Designing a minibinder against a DivIVA domain-containing protein

A surface built from both strands and helices poses a mixed chemical problem. Polar backbone groups need hydrogen-bond partners, nonpolar patches favor burial, and charged side chains give up their water reluctantly. The site considered here, on a DivIVA domain-containing protein from Bacillales, presents all three.

Target sequence: MFSRKKEARYAAGLNFDIENVEPFLHQVSRDFLDSGFNNKEIEGILSEIHLMKEDHEQKELGTFEVIFKGKPTNIRIIAEIHIEDDSKEVVLYFYSVKKLVKKIDKLMMQIGEELY

Starting binder, 82 residues: MKYKVKLILKRDEDGEWFIRMILRKGDSKPRLYNIPYLEEDVESMSREELIEFMKEKGQELLDNLDIDIDIDDADLEIEIEQ

Folding the sequences together gives this model.
Amino acid sequence: MFSRKKEARYAAGLNFDIENVEPFLHQVSRDFLDSGFNNKEIEGILSEIHLMKEDHEQKELGTFEVIFKGKPTNIRIIAEIHIEDDSKEVVLYFYSVKKLVKKIDKLMMQIGEELY
Amino acid sequence: MKYKVKLILKRDEDGEWFIRMILRKGDSKPRLYNIPYLEEDVESMSREELIEFMKEKGQELLDNLDIDIDIDDADLEIEIEQ
């Protein structure tokens, strides 16, 4: 089905405040994808994150088909929640083809540097 | 400026080994990476072999992402979860 060369051999991840997840998914779609995440997919992602309750709980949120540079491409997202002082944050790990993961990583780097 | 690099060898929920790399520069949010699908038999390695293996995989990832960090020059922490 999939060869190892088409799937990412790594995932890029960043810690998010929950309210920043939806804007980030829209940013990925705007910046890198011909057809990105639709509203139902984003609502599903947010619902799954909301249902996660335990510190360090991990969950695969799904595999999403997008159009990257004119080609159908899968993005698989794994979430890990971190709970501190009744505040929940989420690490999102993005698995996809090498070129897309590299673009997402650079966006994550920019976001991480802007916060400090 | 030096990055702090942490490499963690751990199992996923299916029992498969992977390496997590955590990069931190100053007070910025850390960047996190998972390196799954380890072909090597990590359970047969000594601690010294594991450390070198983990550094090799981390450096390979950094090079693939065009991140200009040399792990040998970084502030490095190794964690091996059993």
């Amino acid at each position: 089905m999939f060869s190892r060369k088409k799937e990412a051999r790594y995932a890029a991840g960043l810690n998010f405040d929950i309210e920043n997840v939806e804007p980030f998914l829209h940013q990925v779609s705007r910046d890198f994808l011909d057809s990105g995440f639709n509203n139902k997919e984003i609502e599903g992602i947010l619902s799954e994150i909301h249902l996660m309750k335990e510190d360090h709980e991990q969950k695969e949120l799904g595999t999403f088909e997008v159009i990257f540079k004119g080609k159908p491409t899968n993005i698989r997202i794994i979430a890990e929640i971190h709970i501190e002082d009744d505040s929940k944050e989420v690490v999102l790990y993005f698995y996809s083809v090498k070129k897309l993961v590299k673009k997402i990583d650079k966006l994550m780097m920019q976001i991480g540097e802007e916060l400090y | 400026m030096k990055y702090k690099v942490k490499l963690i060898l751990k199992r996923d929920e299916d029992g498969e080994w992977f390496i997590r790399m955590i990069l931190r520069k100053g007070d910025s949010k850390p960047r996190l990476y998972n390196i799954p699908y380890l072909e090597e038999d990590v359970e047969s390695m000594s601690r010294e072999e594991l450390i070198e293996f983990m550094k090799e995989k981390g450096q390979e990832l950094l090079d693939n992402l065009d991140i200009d960090i040399d792990i040998d020059d970084a502030d490095l922490e190794i964690e091996i979860e059993q």

All structures and binding outcomes here are computational estimates, and none has been measured. Each step mutates the current lead and is compared with it. The first lead is the starting binder, which has no reliably predicted position on the target.

1. With glycine in place of Leu32, in the binder's third strand, predicted affinity falls. Glycine generally destabilizes strands, but neither version docks convincingly, so no contact explains the result.

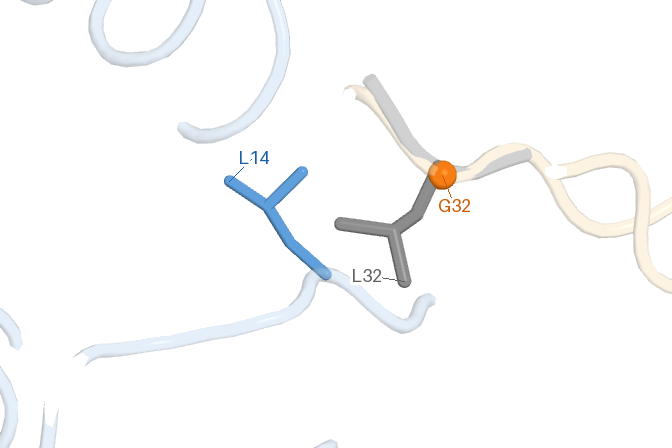
Glycine in place of binder Leu32 near target Leu14, with the old side chain gray, the new one orange and target residues blue. Dashes in these pictures mark polar contacts in a single prediction; some don't hold up in repeat predictions, and the text doesn't count them.

2. Tyrosine in place of Arg24, in the binder's second strand, and aspartate in place of Ile35, in its third, together underperform in silico. There is still no dependable complex to interpret, and the starting binder remains the current lead.

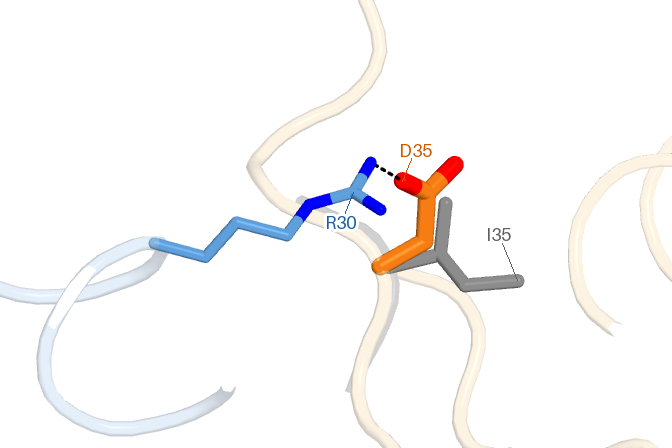
Aspartate in place of binder Ile35, with target Arg30.

3. With valine in place of Tyr37, in a binder loop, predicted affinity rises sharply. A credible complex now appears, with the binder's third strand paired against a target strand. Val37 itself only grazes target Arg9, too little to explain the gain; perhaps the bulky tyrosine hinders this arrangement. The variant becomes the current lead.

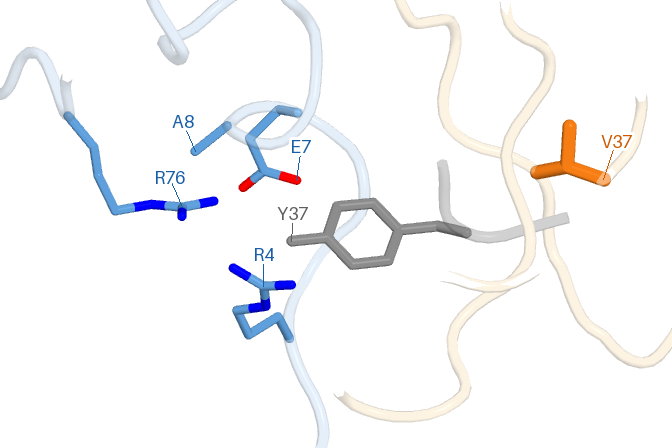
Valine in place of binder Tyr37, with target Arg4, Glu7, Ala8 and Arg76.

4. Valine in place of binder Leu32 is computed to be unfavorable. Both residues form a backbone hydrogen bond with target Gly13 and touch target Tyr93, but only leucine also packs against Gly13. Glycine leaves an open space on a strand's surface, which the longer leucine probably covers better.

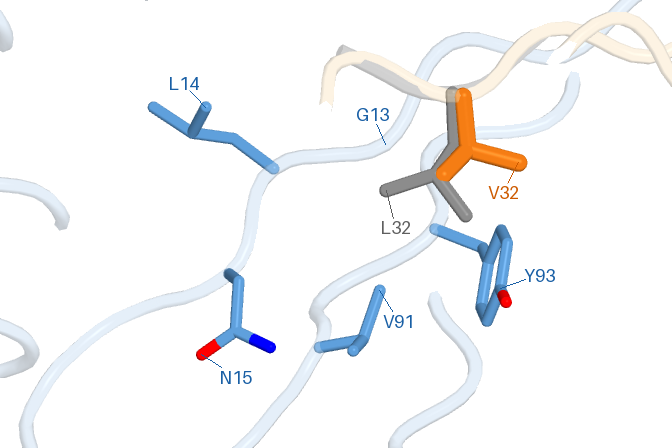
Valine in place of binder Leu32, with target Gly13, Leu14, Asn15, Val91 and Tyr93.

5. Phenylalanine in place of both Tyr33, in the binder's third strand, and Asn64, in its second helix, outperforms the current lead in silico. Phe33 still lies against target Ala12 and Asp105, though the tyrosine's hydrogen bond to Asp105 is gone. Phe64 retains a backbone hydrogen bond to target Lys102 and extends its packing from Lys98 to Lys99 and Lys102, plausibly along their hydrocarbon stems. Neither mutation can be credited alone, and both are carried forward.

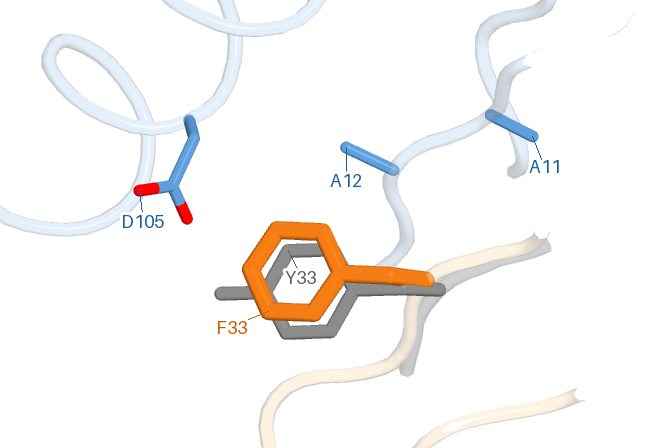
Phenylalanine in place of binder Tyr33, with target Ala11, Ala12 and Asp105.

6. Tryptophan in place of Glu16 and isoleucine in place of Arg20, both in the binder's second strand, make predicted binding much weaker. In the current lead, Glu16 rests against target Arg9, while Arg20 touches and hydrogen-bonds to target Tyr93. The variant has no reliable placement, and either mutation could be responsible.

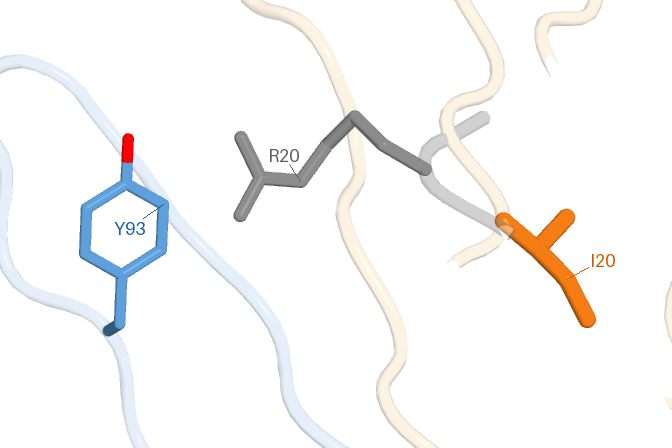
Isoleucine in place of binder Arg20, with target Tyr93.

7. With lysine in place of binder Leu32, computed binding goes down steeply. Leucine's packing on target Gly13 and Tyr93 gives way to an uncertain complex. Lysine has enough length, but its charge is probably costly in this sheltered spot.

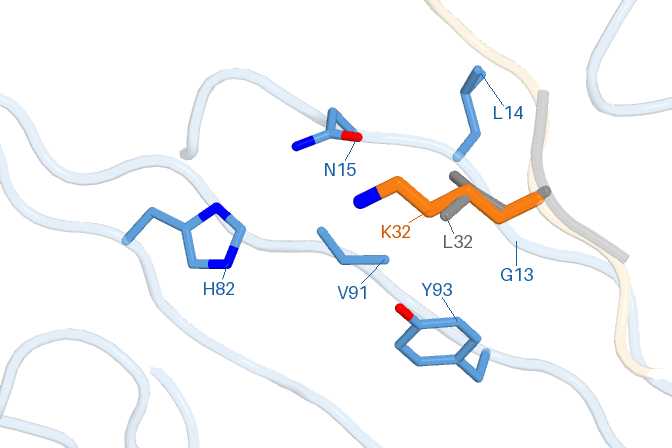
Lysine in place of binder Leu32, with target Gly13, Leu14, Asn15, His82, Val91 and Tyr93.

8. Phenylalanine in place of Leu61, in the binder's second helix, underperforms badly in silico. Leucine nestles against target Tyr10, whereas the variant fails to dock convincingly. Both side chains are nonpolar, so the ring's size or shape is the likely difficulty.

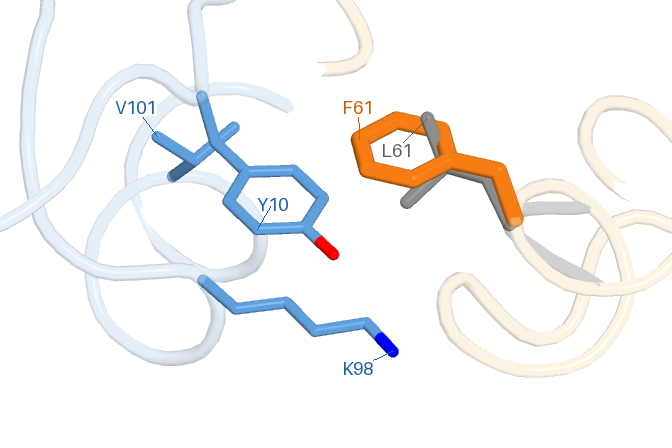
Phenylalanine in place of binder Leu61, with target Tyr10, Lys98 and Val101.

9. Methionine in place of both Ile35 and Leu61 of the binder lowers predicted affinity. Met35 packs on target Tyr10, which isoleucine only brushes, but Met61 loses steady contact with the target. Binder Phe33 moves from target Ala12 and Asp105 to Tyr10 and Val101, while binder Phe64 leaves target Lys99. The new contacts apparently do not repay this rearrangement.

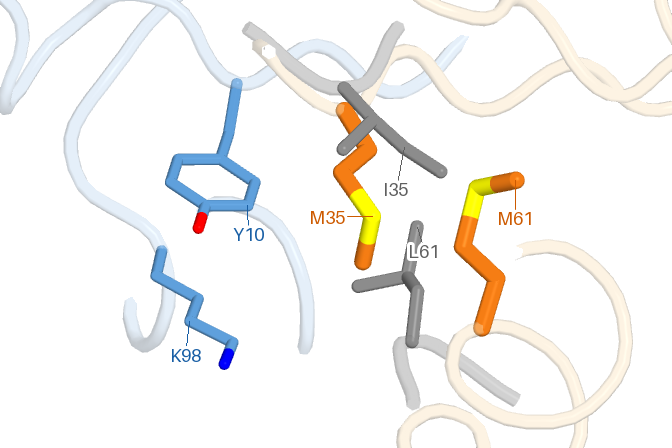
Methionine in place of binder Ile35 and Leu61, with target Tyr10 and Lys98.

10. Arginine in place of binder Phe33 is computed to be strongly unfavorable. Although target Asp105 offers an opposite charge, no well-defined complex results. A ring fitted between target Ala12 and Asp105 seems to matter more than a possible salt bridge.

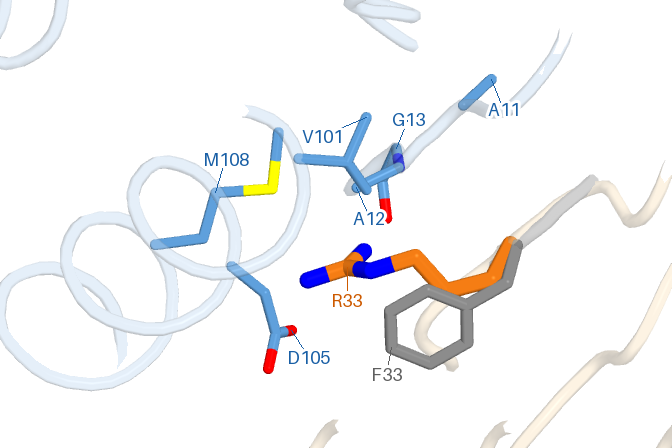
Arginine in place of binder Phe33, with target Ala11, Ala12, Gly13, Val101, Asp105 and Met108.

11. With serine in place of binder Leu32, predicted affinity falls sharply. The binder no longer settles reliably on the target. Small, polar serine presumably cannot cover target Gly13 and Tyr93, which agrees with the milder loss for valine.

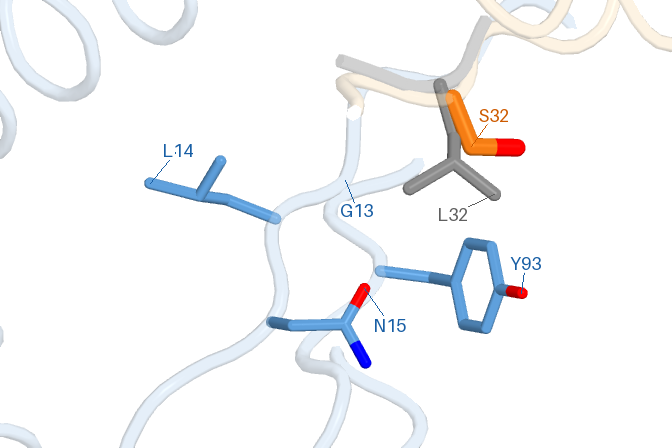
Serine in place of binder Leu32, with target Gly13, Leu14, Asn15 and Tyr93.

12. Aspartate in place of Glu16 and tryptophan in place of Arg20 leave the binder with far weaker predicted binding. Aspartate keeps the charge near target Arg9 but has less reach, and tryptophan adds bulk beside target Tyr93. With no trustworthy complex, their effects cannot be separated.

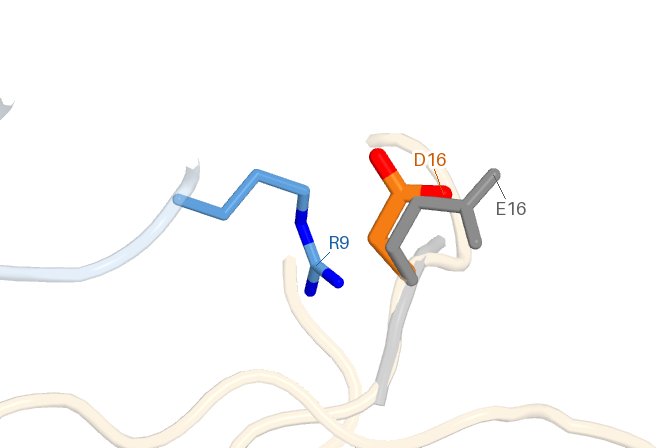
Aspartate in place of binder Glu16, with target Arg9.

13. With phenylalanine in place of Asn34 and leucine in place of Pro36, both in the binder's third strand, computed binding drops greatly. Asn34 hydrogen-bonds to the target's Ala11 backbone and Tyr95, and Pro36 packs on target Arg9 and Tyr10. In the variant the binder shifts: Phe34 lies against target Ala12 and Asp105, Leu36 keeps only Tyr10, and binder Phe33 now pairs with target Gly13. The strand appears to have slipped into a poorer register.

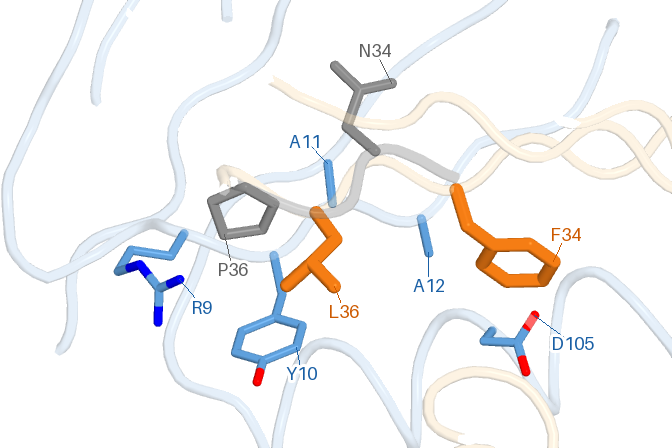
Phenylalanine in place of binder Asn34 and leucine in place of Pro36, with target Arg9, Tyr10, Ala11, Ala12 and Asp105.

14. Lysine in place of Phe33 and valine in place of Leu65, the latter in the binder's second helix, underperform by a wide margin in silico. They replace residues that pack on target Ala12 and Asp105, and on Lys102, respectively, and the docking becomes uncertain. The charge at position 33 recalls step 10, but valine, a poor helix former, may also contribute.

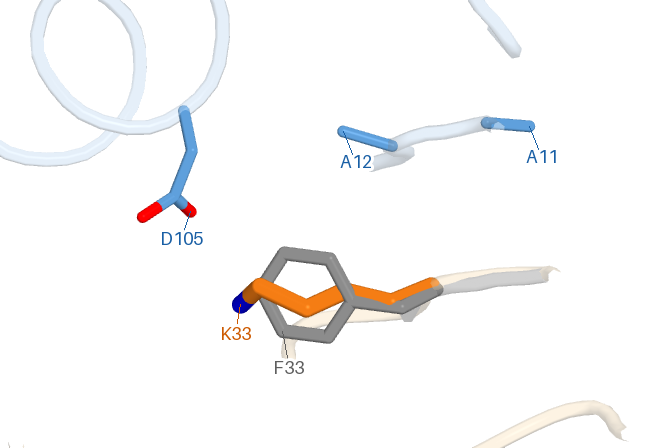
Lysine in place of binder Phe33, with target Ala11, Ala12 and Asp105.

15. Glutamate in place of binder Leu65 makes predicted affinity plunge. Leucine packs against target Lys102, yet offering that lysine an opposite charge yields no convincing complex. Lost nonpolar packing, or repulsion from nearby target Asp105, may be the reason.

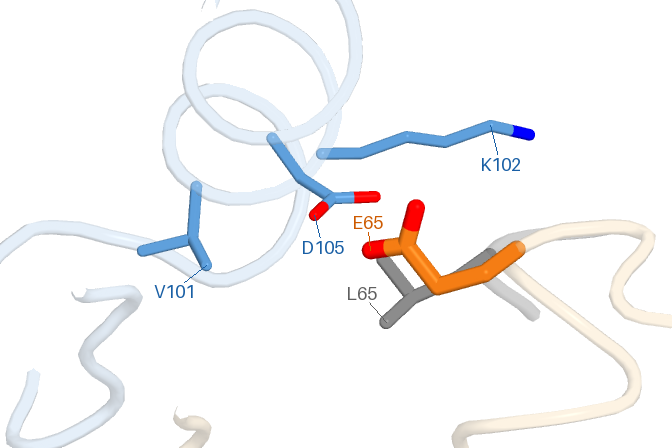
Glutamate in place of binder Leu65, with target Val101, Lys102 and Asp105.

16. With valine in place of binder Ile35, computed binding goes down. Valine makes fuller contact with target Tyr10, but binder Leu61 loses that residue, and binder Arg20 loses its hydrogen bond to target Tyr93. As in step 9, closer contact at position 35 comes with a loss at 61, suggesting that their packing is coupled.

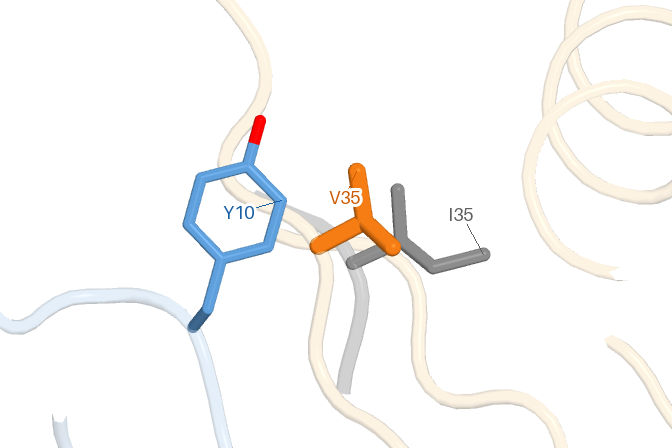
Valine in place of binder Ile35, with target Tyr10.

17. Glutamate in place of Leu32 and aspartate in place of Asn34 are computed to be highly unfavorable for the binder. The original residues pair with the backbone of target Gly13 and Ala11, while the variant finds no dependable position. Burying two carboxylates along the paired strand is probably expensive, though their separate costs are unknown.

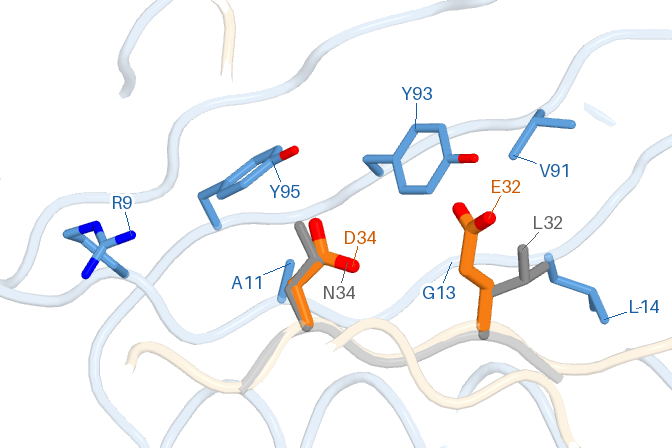
Glutamate in place of binder Leu32 and aspartate in place of Asn34, with target Arg9, Ala11, Gly13, Leu14, Val91, Tyr93 and Tyr95.

18. With histidine in place of binder Asn34, predicted binding is stronger. Histidine preserves the packing and backbone hydrogen bond with target Ala11 and the hydrogen bond to target Tyr95, and adds packing on target Tyr93. Binder Arg20 gives up its contacts with Tyr93, so the polar ring seems a worthwhile replacement for them. This mutation is kept.

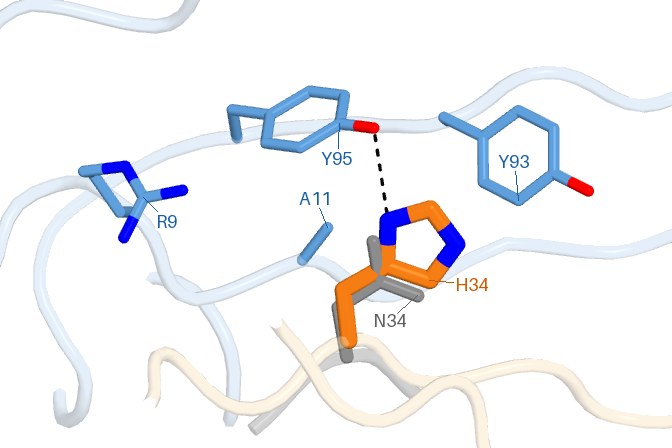
Histidine in place of binder Asn34, with target Arg9, Ala11, Tyr93 and Tyr95.

The best design overall comes from step 18. It carries Phe33, His34, Val37 and Phe64, has a confidently modelled interface, and far outperforms the starting binder in silico.

Final binder: MKYKVKLILKRDEDGEWFIRMILRKGDSKPRLFHIPVLEEDVESMSREELIEFMKEKGQELLDFLDIDIDIDDADLEIEIEQ

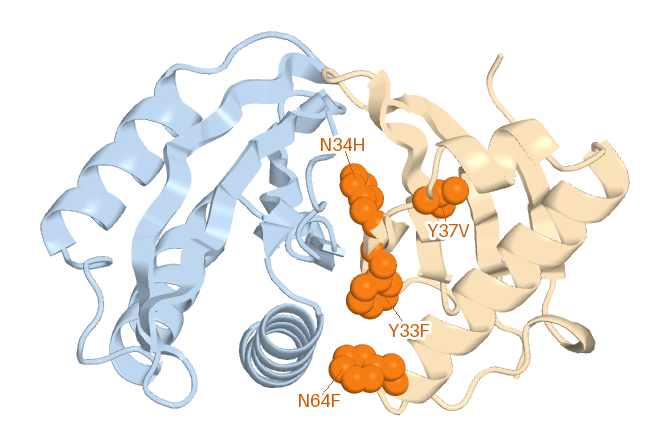
The final complex, with the target pale blue, the binder pale orange and side chains that differ from the start as orange spheres.

For this target, the predictions favor a binder strand paired through positions 32 and 34 with the backbone of target Gly13 and Ala11. Position 32 prefers leucine over smaller or charged residues. Position 33 suits an aromatic ring against target Ala12 and Asp105, and position 34 a neutral polar ring that reaches both target Tyr93 and Tyr95. Pro36 covers target Arg9 and Tyr10, while valine is preferred to tyrosine at 37.

The binder's helix supplies nonpolar packing: Leu61 on target Tyr10, Phe64 across target Lys98, Lys99 and Lys102, and Leu65 on Lys102. Modelled salt bridges surround this core, joining binder Asp12 to target Arg9, Lys29 to Asp17 and Glu89, Arg31 to Asp105, and Asp66 to Lys102, although no step tests them.

The predictions argue against charges at binder positions 32, 33 and 65, even beside an opposite charge on the target. They also disfavor a ring at 61, and mutations that disturb the packing around Ile35 or shift the register of the paired strand.